The starting design is a nanobody (VHH) modelled against bacterial elongation factor Ts. Residues are numbered sequentially along each chain, not by an antibody scheme.

Target: MRRRTKKKEREQRAKETKFPYPKKSERGGSKVEIKPDEVKRLRDMTGCGMMDCKRALQDAKGDFNEAIELLRKRGIAKAEKKSVRPTDHGVIASYIHPGNRIGVMLEIKCETDFVSSNEMFLRLAKDICMQVAAMKPIAVERESIPPEVIEREKRILMESDEIKAKPENVRSKIVEGRLEKFYQMAALLEQPFIKNEKITVGDYIKETAGKVGENIKVTRFVRYELGEEA

Starting design: QVQLQESGGGSVQAGGSLRLSCVASGSTLPILWMDWYRQAPGKQRELVAGILGGGTTYYGDFVKGRFTISRDNAKNTVYLQMDSLKPEDTAVYYCAALFAGIGGPDPLYWGHGTQVTVSS

Here is the predicted structure of the unmutated complex.
């Protein structure tokens, strides 16, 4: 790390505190010194640890939006390593939309009672309930969609005016591509998150798991809409 | 500072139509849902129609297909097309919107209301 002579430190005293090591001694391009207030602000916005926020701001060269993206990606990577851990705790969460015509119940699990009462975990649970209310997923993951639903969707696509306008020899392949889009909206974990469409619900779960340090799994949900057929 | 501004209210004869608009301004955060409520003198506020961020719509029972809610996300505007109006629809109509919160609660805002009067 950079050593500062007493004379040079006094001349630059205005705004710098010596960290153990680097300063303005070697040029590595666009290096930006990160102020403690900026690190605290990022922590308050994201809920990440102070050192993780500091490193993310340093790696993003002071760009707050890039630092937020880096923290998200790093949290997802941490959660991937934990995804095989058993989840024996959790909550039943619910959401009744104002007007009482749409309701959701959700089972979401974690590893301990400490996380099941954690504010970030409970907010995740509520957000996913609101996601289910708004976006009407069929199942948590695509592998859980009933096969008869998939076959019905294929049949509807094959009989659509768009597909009928295509040459017969390519219709099946085009239907399979359209079906991929159906999967992405039918599986909760693959849906764009309603509070940040740049990420999926699955990404949000992994990001939260990385922050709380435990595996998190959504296992099941129900959605009721008044007057909807069962 | 978030503001919801209703417009399009007024007086109309029974059987007529009005189109209400509600413009949300003052925030770039996603709007999770937008609703219309109404309140007639001496009555409780009641849901008229609503639309969720994913496009799901819902209506109060008294609407019976007469009203249609829609949303223009590019303009942060929700519309309520009211057809076949009845004197019983006379009320102040309020827009409400829930915005996404960052690291905290999702704030709910209300508009100031627009008067709808339906004469027989």
């Amino acid at each position: 790390m950079r050593r500062r002579t007493k004379k040079k430190e006094r001349e630059q005293r205005a705004k710098e505190t010596k960290f153990p090591y680097p300063k303005k001694s070697e040029r590595g391009g666009s290096k930006v010194e990160i102020k403690p207030d900026e690190v605290k602000r990022l922590r308050d916005m994201t809920g990440c640890g102070m050192m993780d926020c500091k490193r993310a701001l340093q790696d993003a060269k002071g760009d707050f939006n890039e630092a937020i993206e880096l923290l998200r990606k790093r949290g997802i990577a941490k959660a991937e390593k934990k995804s095989v851990r058993p989840t024996d705790h959790g909550v039943i969460a619910s959401y009744i939309h104002p007007g009482n015509r749409i309701g959701v119940m959700l089972e979401i699990k974690c590893e301990t009672d400490f996380v099941s009462s954690n504010e970030m975990f409970l907010r995740l649970a509520k957000d996913i309930c609101m996601q289910v209310a708004a976006m009407k997923p069929i199942a948590v993951e695509r592998e859980s969609i009933p096969p008869e639903v998939i076959e019905r969707e294929k049949r509807i696509l094959m009989e659509s005016d768009e597909i009928k306008a295509k040459p017969e020899n390519v219709r099946s392949k085009i239907v399979e591509g359209r079906l991929e889009k159906f999967y992405q909206m039918a599986a909760l974990l693959e849906q764009p998150f309603i509070k940040n469409e740049k990420i999926t619900v699955g990404d949000y779960i992994k990001e939260t798991a990385g922050k709380v340090g435990e595996n998190i799994k959504v296992t099941r949900f129900v959605r009721y809409e008044l007057g909807e057929e069962a | 500072q978030v503001q919801l501004q209703e417009s399009g209210g007024g007086s109309v004869q029974a059987g007529g139509s009005l189109r209400l608009s509600c413009v949300a301004s003052g925030s770039t955060l996603p709007i999770l849902w937008m609703d219309w409520y109404r309140q007639a003198p001496g009555k409780q506020r009641e849901l008229v129609a609503g639309i969720l961020g994913g496009g799901t719509t819902y209506y109060g029972d008294f609407v019976k297909g007469r009203f249609t809610i829609s949303r223009d996300n590019a303009k942060n505007t929700v519309y309520l097309q009211m057809d076949s109006l009845k004197p019983e629809d006379t009320a102040v109509y309020y827009c409400a919107a829930l915005f996404a919160g960052i690291g905290g609660p999702d704030p709910l805002y209300w508009g100031h209301g627009t008067q709808v009067t339906v004469s027989s």

None of these binders has been made or tested; their structures and binding effects are all predictions.

The binder's W33, L52 and Y58 gather around target loop residue H97, with Y58 hydrogen-bonding to it. Binder L32 lies against the target's M130, I194 and K195, and T56 hydrogen-bonds to the backbone of target A134. Salt bridges join binder D61 to target R101 and binder D106 to target K195. This is the initial working design, which is replaced only when a new design improves on it.

The first design is W33F/G103F/P105D. W33 rests on target H97 and P98, G103 grazes target R123, and P105 has no steady partner. Introducing these changes greatly decreases predicted affinity. No reliable binding pose emerges, so contacts cannot explain the loss.

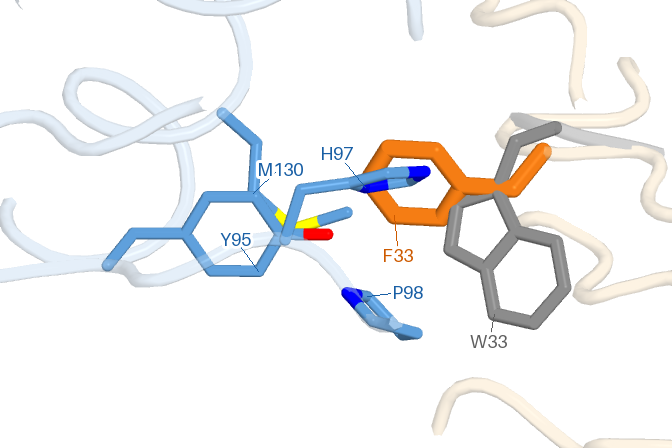
W33F, overlaid on the earlier pose near target H97 and P98, with the old side chain gray, the new one orange and target residues blue. Each close-up shows one of several predicted models, with close polar atoms joined by dashes; a bond that most other predictions lack is treated as absent in the text.

T56V/A100F/P105D alters T56, which touches target A134 and K136, A100, which meets target K195, and the unengaged P105. In this binder, the combination sharply reduces predicted binding and leaves the pose uncertain. Valine resembles threonine but lacks its hydroxyl, so a lost hydrogen bond may contribute.

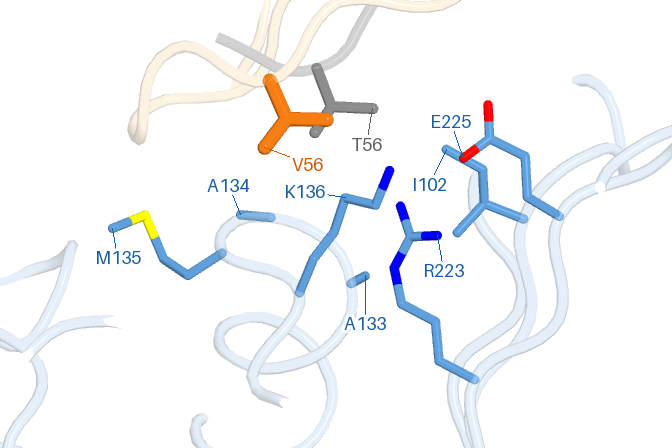
T56V beside target A133, A134 and K136.

In Y58R/Y59R/I102V, the original Y58 contacts target H97 and I102, the Y59 backbone bonds to target R101, and the binder's own I102 makes no lasting contact. The predicted effect is unfavorable. R58 keeps the tyrosine's partners and adds a bond to the target's P98 backbone, but the binder shifts and R59 only brushes R101. Extra positive charge near that target arginine may be unwelcome.

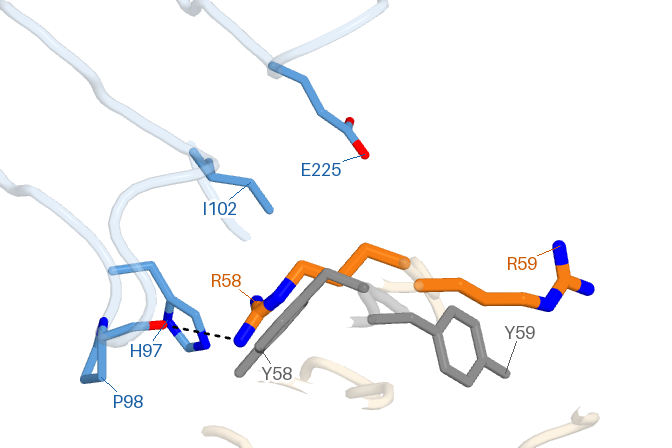
Y58R and Y59R with target H97, P98, I102 and E225.

W33F/G54P/L98V revisits the tryptophan on target H97 and P98, along with G54, which skims target A134 and M135, and L98, which skims target M130. The computed consequence for complex formation is a large gain. The binder resettles, with F33 against target Y95, H97, M130, A134 and I194, P54 on M135, and V98 lightly touching H97 and M130. Binder D35 now presses on target H97 and Y37 bonds to the target backbone at P98 and G99, although P30 and L32 each lose contact with a target partner. Smaller side chains at 33 and 98 may together let the ring enter a largely hydrophobic patch. W33F also appeared in the first design, so context evidently matters. This becomes the working design.

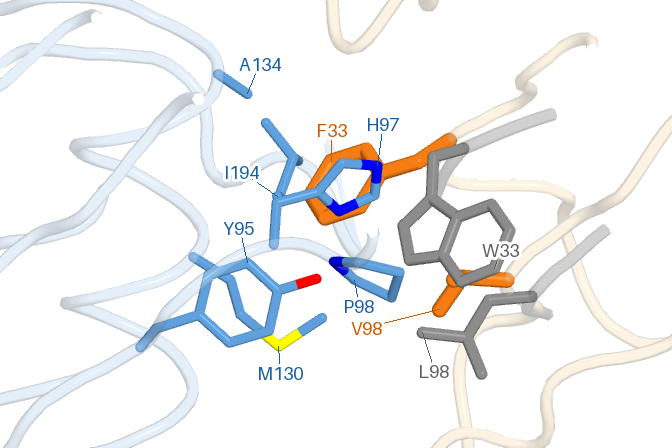
W33F and L98V among target Y95, H97, M130, A134 and I194.

F33Y/T57I/V98L adds a hydroxyl to the ring in that patch and replaces two residues with glancing contacts, T57 by target E225 and V98 by target H97 and M130. Introducing the set lowers predicted affinity substantially. Y33 lies on target H97 and P98, as the tryptophan did, and binder D35 loses its hold on H97. The added bulk at 33 and 98 may keep the ring out of the patch.

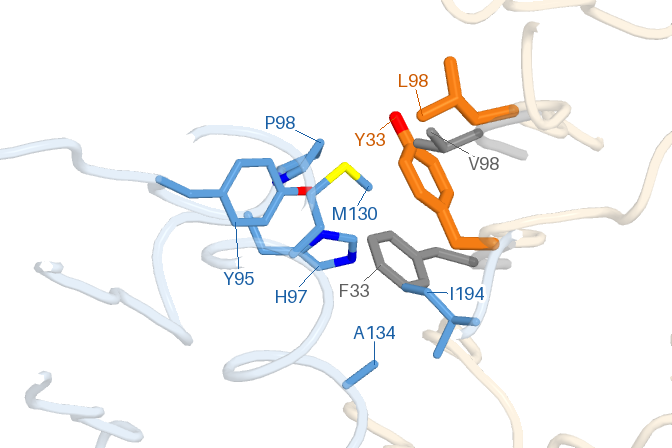
F33Y and V98L near target H97, P98 and M130.

F33V/T56W/G101H replaces the same ring, the threonine bonded to target A134, and a glycine just reaching target K195. Here, modelled binding falls steeply, with no dependable pose. Valine may fill too little space at 33, while tryptophan removes the hydroxyl at 56.

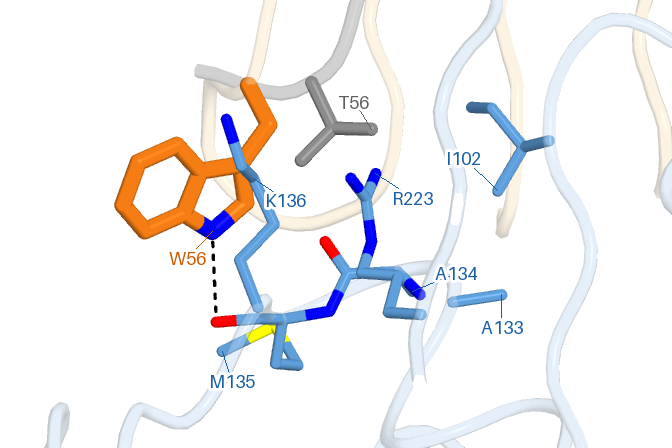
T56W beside target A133, A134 and K136.

F33Y/L52I/Y58L changes residues surrounding target H97; L52 also lies against target I102, A133 and A134, and Y58 against R101 and I102. The prediction is unfavorable. Y33 meets target H97, P98 and M130, I52 keeps H97 and A134, and L58 keeps only I102. Binder T56 gains hydrogen bonds, but these apparently cannot offset the ones lost from Y58 and Y37.

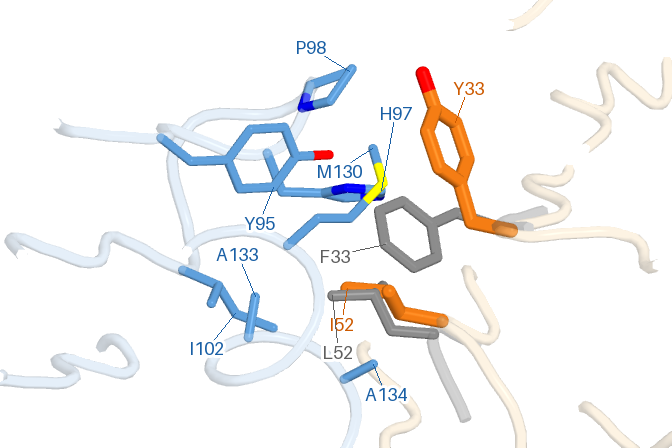
F33Y and L52I with target H97, I102, M130 and A134.

F33L/D35I/G104A alters the ring in the hydrophobic patch, an aspartate hydrogen-bonded to target H97, and a glycine whose backbone bonds to target R123. The expected result for complex formation is a large loss. The binder finds no convincing placement, perhaps partly because isoleucine cannot reproduce the aspartate's hydrogen bond.

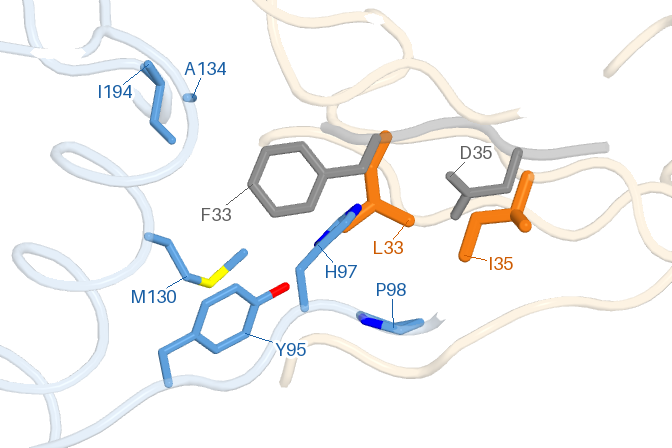
F33L and D35I near target Y95, H97 and M130.

F33Y/P105T/D106S changes the ring together with P105, which brushes target R123, and D106, which salt-bridges to target R123 and K195 and touches M130. Introducing these changes markedly decreases computed affinity. In a shifted pose, Y33 retains only target H97, T105 skims M130 and K195, and S106 has no stable partner. Removing the charge between two basic target residues is a plausible cost.

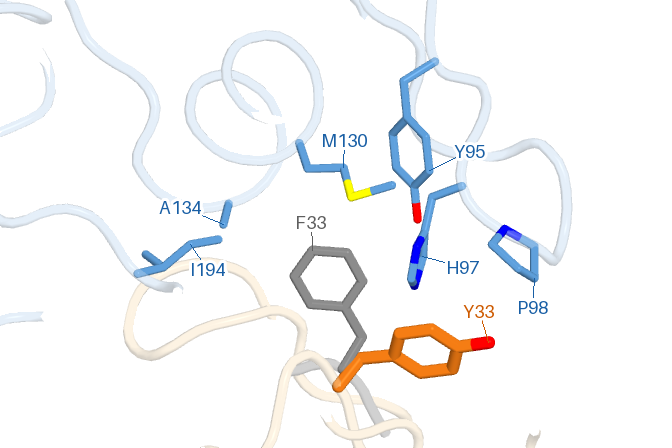
F33Y with target Y95, H97, M130 and I194.

F33Y/L52Q/Y58D puts more polar side chains in place of those clustered on target H97. In this binder, they strongly reduce predicted binding, and no clear pose forms. The nonpolar surface around target I102 and A134 probably offers glutamine and aspartate little compensation for shedding water.

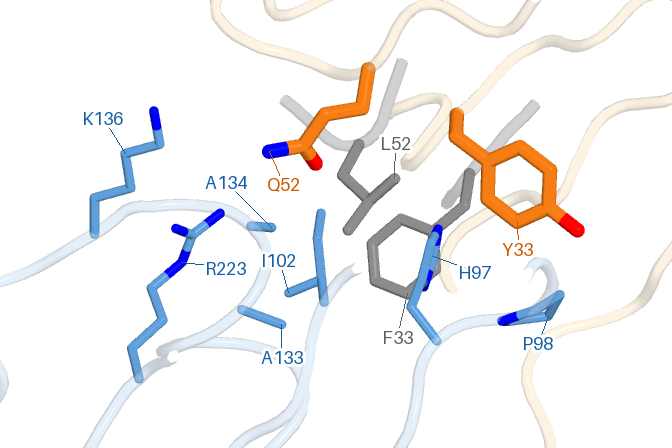
F33Y and L52Q near target H97, I102 and A134.

P54L/G104D/P105Y replaces the proline on target M135 and two CDR3 residues next to target R123. The modelled effect is highly unfavorable, and the pose is unresolved. Proline restricts a backbone and glycine permits unusual turns, so altered loop shapes are a possible cause.

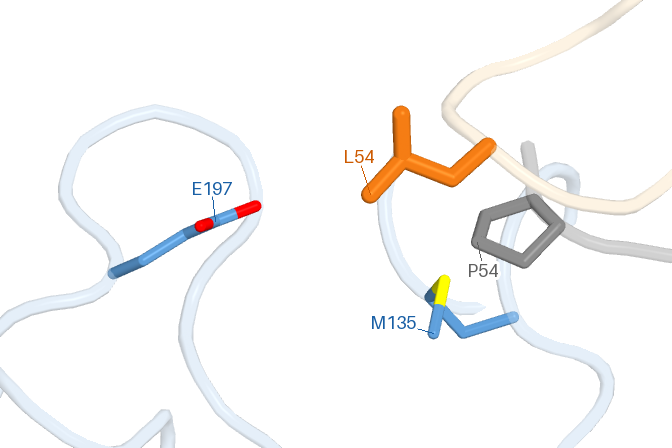
P54L, overlaid on the earlier pose, with target M135 and E197.

F33H/G55I/G103F exchanges the ring in the hydrophobic patch and two glycines: G55, which grazes target K136, and G103, which has no steady partner. The predicted consequence for complex formation is a gain. H33 touches only target H97, but I55 reaches M135 and F103 extends the interface to target M45 and T46. Binder L32 regains target M130, T56 bonds to the target's A133 backbone, and the G101 backbone bonds to target R123. Together, these additions seem to outweigh contacts lost at 33, D35 and Y37. All three changes are carried into the working design.

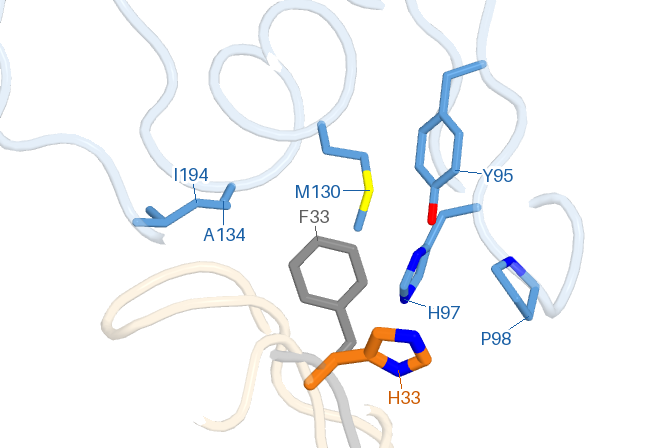
F33H among target Y95, H97, P98 and M130.

In T56W/Y58Q/F103L, the outgoing T56 bonds to target A133 and A134, Y58 bonds to target H97, and F103 covers target M45 and T46. Introducing the trio decreases predicted affinity. W56 now meets target H97, I102 and E225, Q58 bonds to the P98 backbone, and L103 keeps the phenylalanine's partners while adding G47 and R123. New contacts need not mean improvement: the old hydrogen bonds, and binder I55's lost contact with target M135, may be worth more.

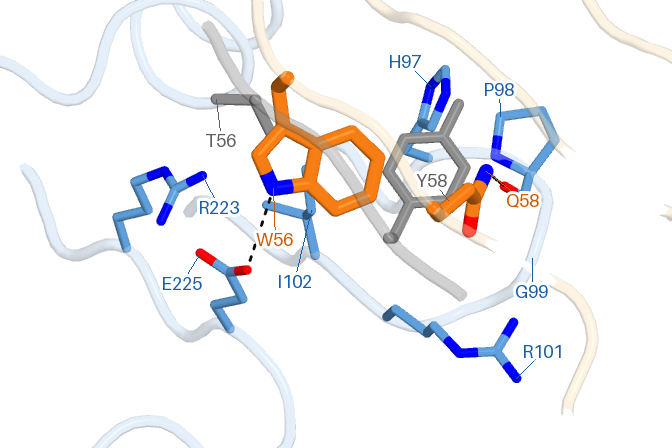
T56W and Y58Q with target H97, P98, I102 and E225.

I55L/F103W/D106P alters the residues on target M135, on M45 and T46, and between R123 and K195, respectively. These changes greatly weaken modelled binding, leaving no trustworthy pose. Proline cannot form the aspartate's salt bridges and may also distort CDR3.

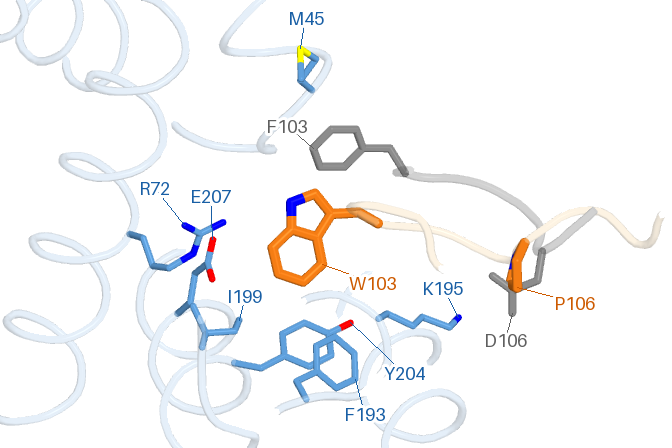
F103W and D106P with target M45, F193 and K195.

H33L/L52S/D106Y replaces two residues touching target H97 and the aspartate paired with target R123 and K195. The computed effect is strongly unfavorable. With no settled pose, lost charge at 106 and reduced hydrophobic surface at 52 are only candidate explanations.

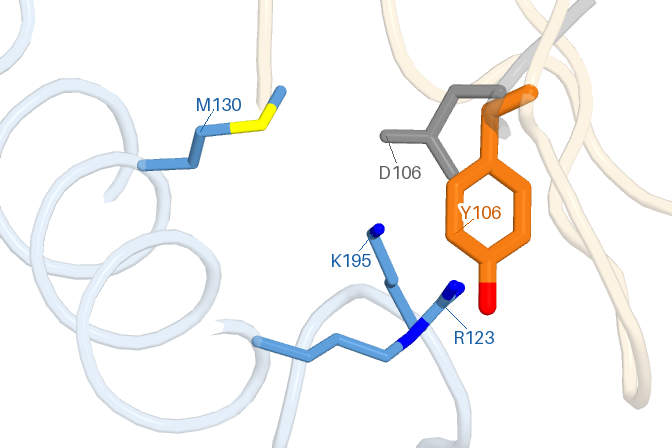
D106Y, overlaid on the earlier pose, near target R123, M130 and K195.

D35E/T56V/D106E lengthens D35, now just brushing target H97, and the salt-bridging D106, and removes the T56 hydroxyl beside target A133 and A134. For complex formation, the prediction is a large loss, with no well-defined pose. Keeping charge and approximate shape is apparently insufficient; reach and hydrogen bonding may matter too.

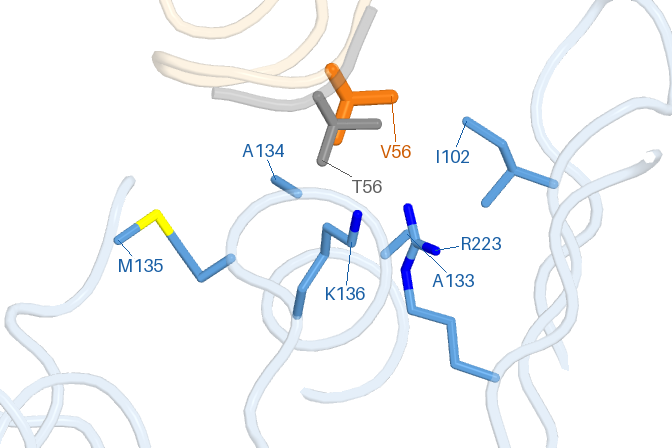
T56V near target A133, A134, M135 and K136.

The best design overall is W33H/G54P/G55I/L98V/G103F relative to the start. It is predicted to bind far better than the starting design, and its interface is modelled with confidence.

Final design: QVQLQESGGGSVQAGGSLRLSCVASGSTLPILHMDWYRQAPGKQRELVAGILGPITTYYGDFVKGRFTISRDNAKNTVYLQMDSLKPEDTAVYYCAAVFAGIFGPDPLYWGHGTQVTVSS

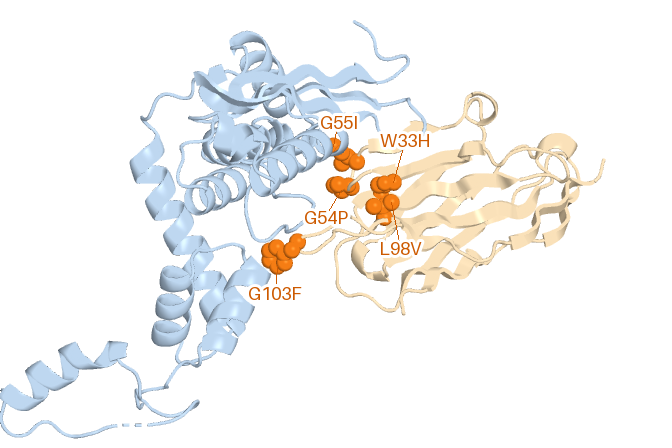
The final complex, with the target pale blue, the binder pale orange and side chains that differ from the start as orange spheres.

Because the changes come in groups, preferences at single positions remain inferences. Around target H97, the predictions favor phenylalanine or histidine at binder position 33, accompanied by V98, with hydrophobic L52 and the ring and hydroxyl of Y58. They also favor nonpolar cover for the target's methionines: binder L32 on M130, P54 and I55 on M135, and F103 on M45. The binder's polar anchors are T56, a small hydroxyl-bearing residue facing the target backbone at A133 and A134, D61 opposite target R101, and D106, a short acid between target R123 and K195.

The predictions argue against tyrosine or aliphatic residues at 33, polar residues at 52, and replacing T56, Y58 or D106, since every design with such a change fares worse. They favor keeping those anchors while extending hydrophobic contact from neighboring loop positions.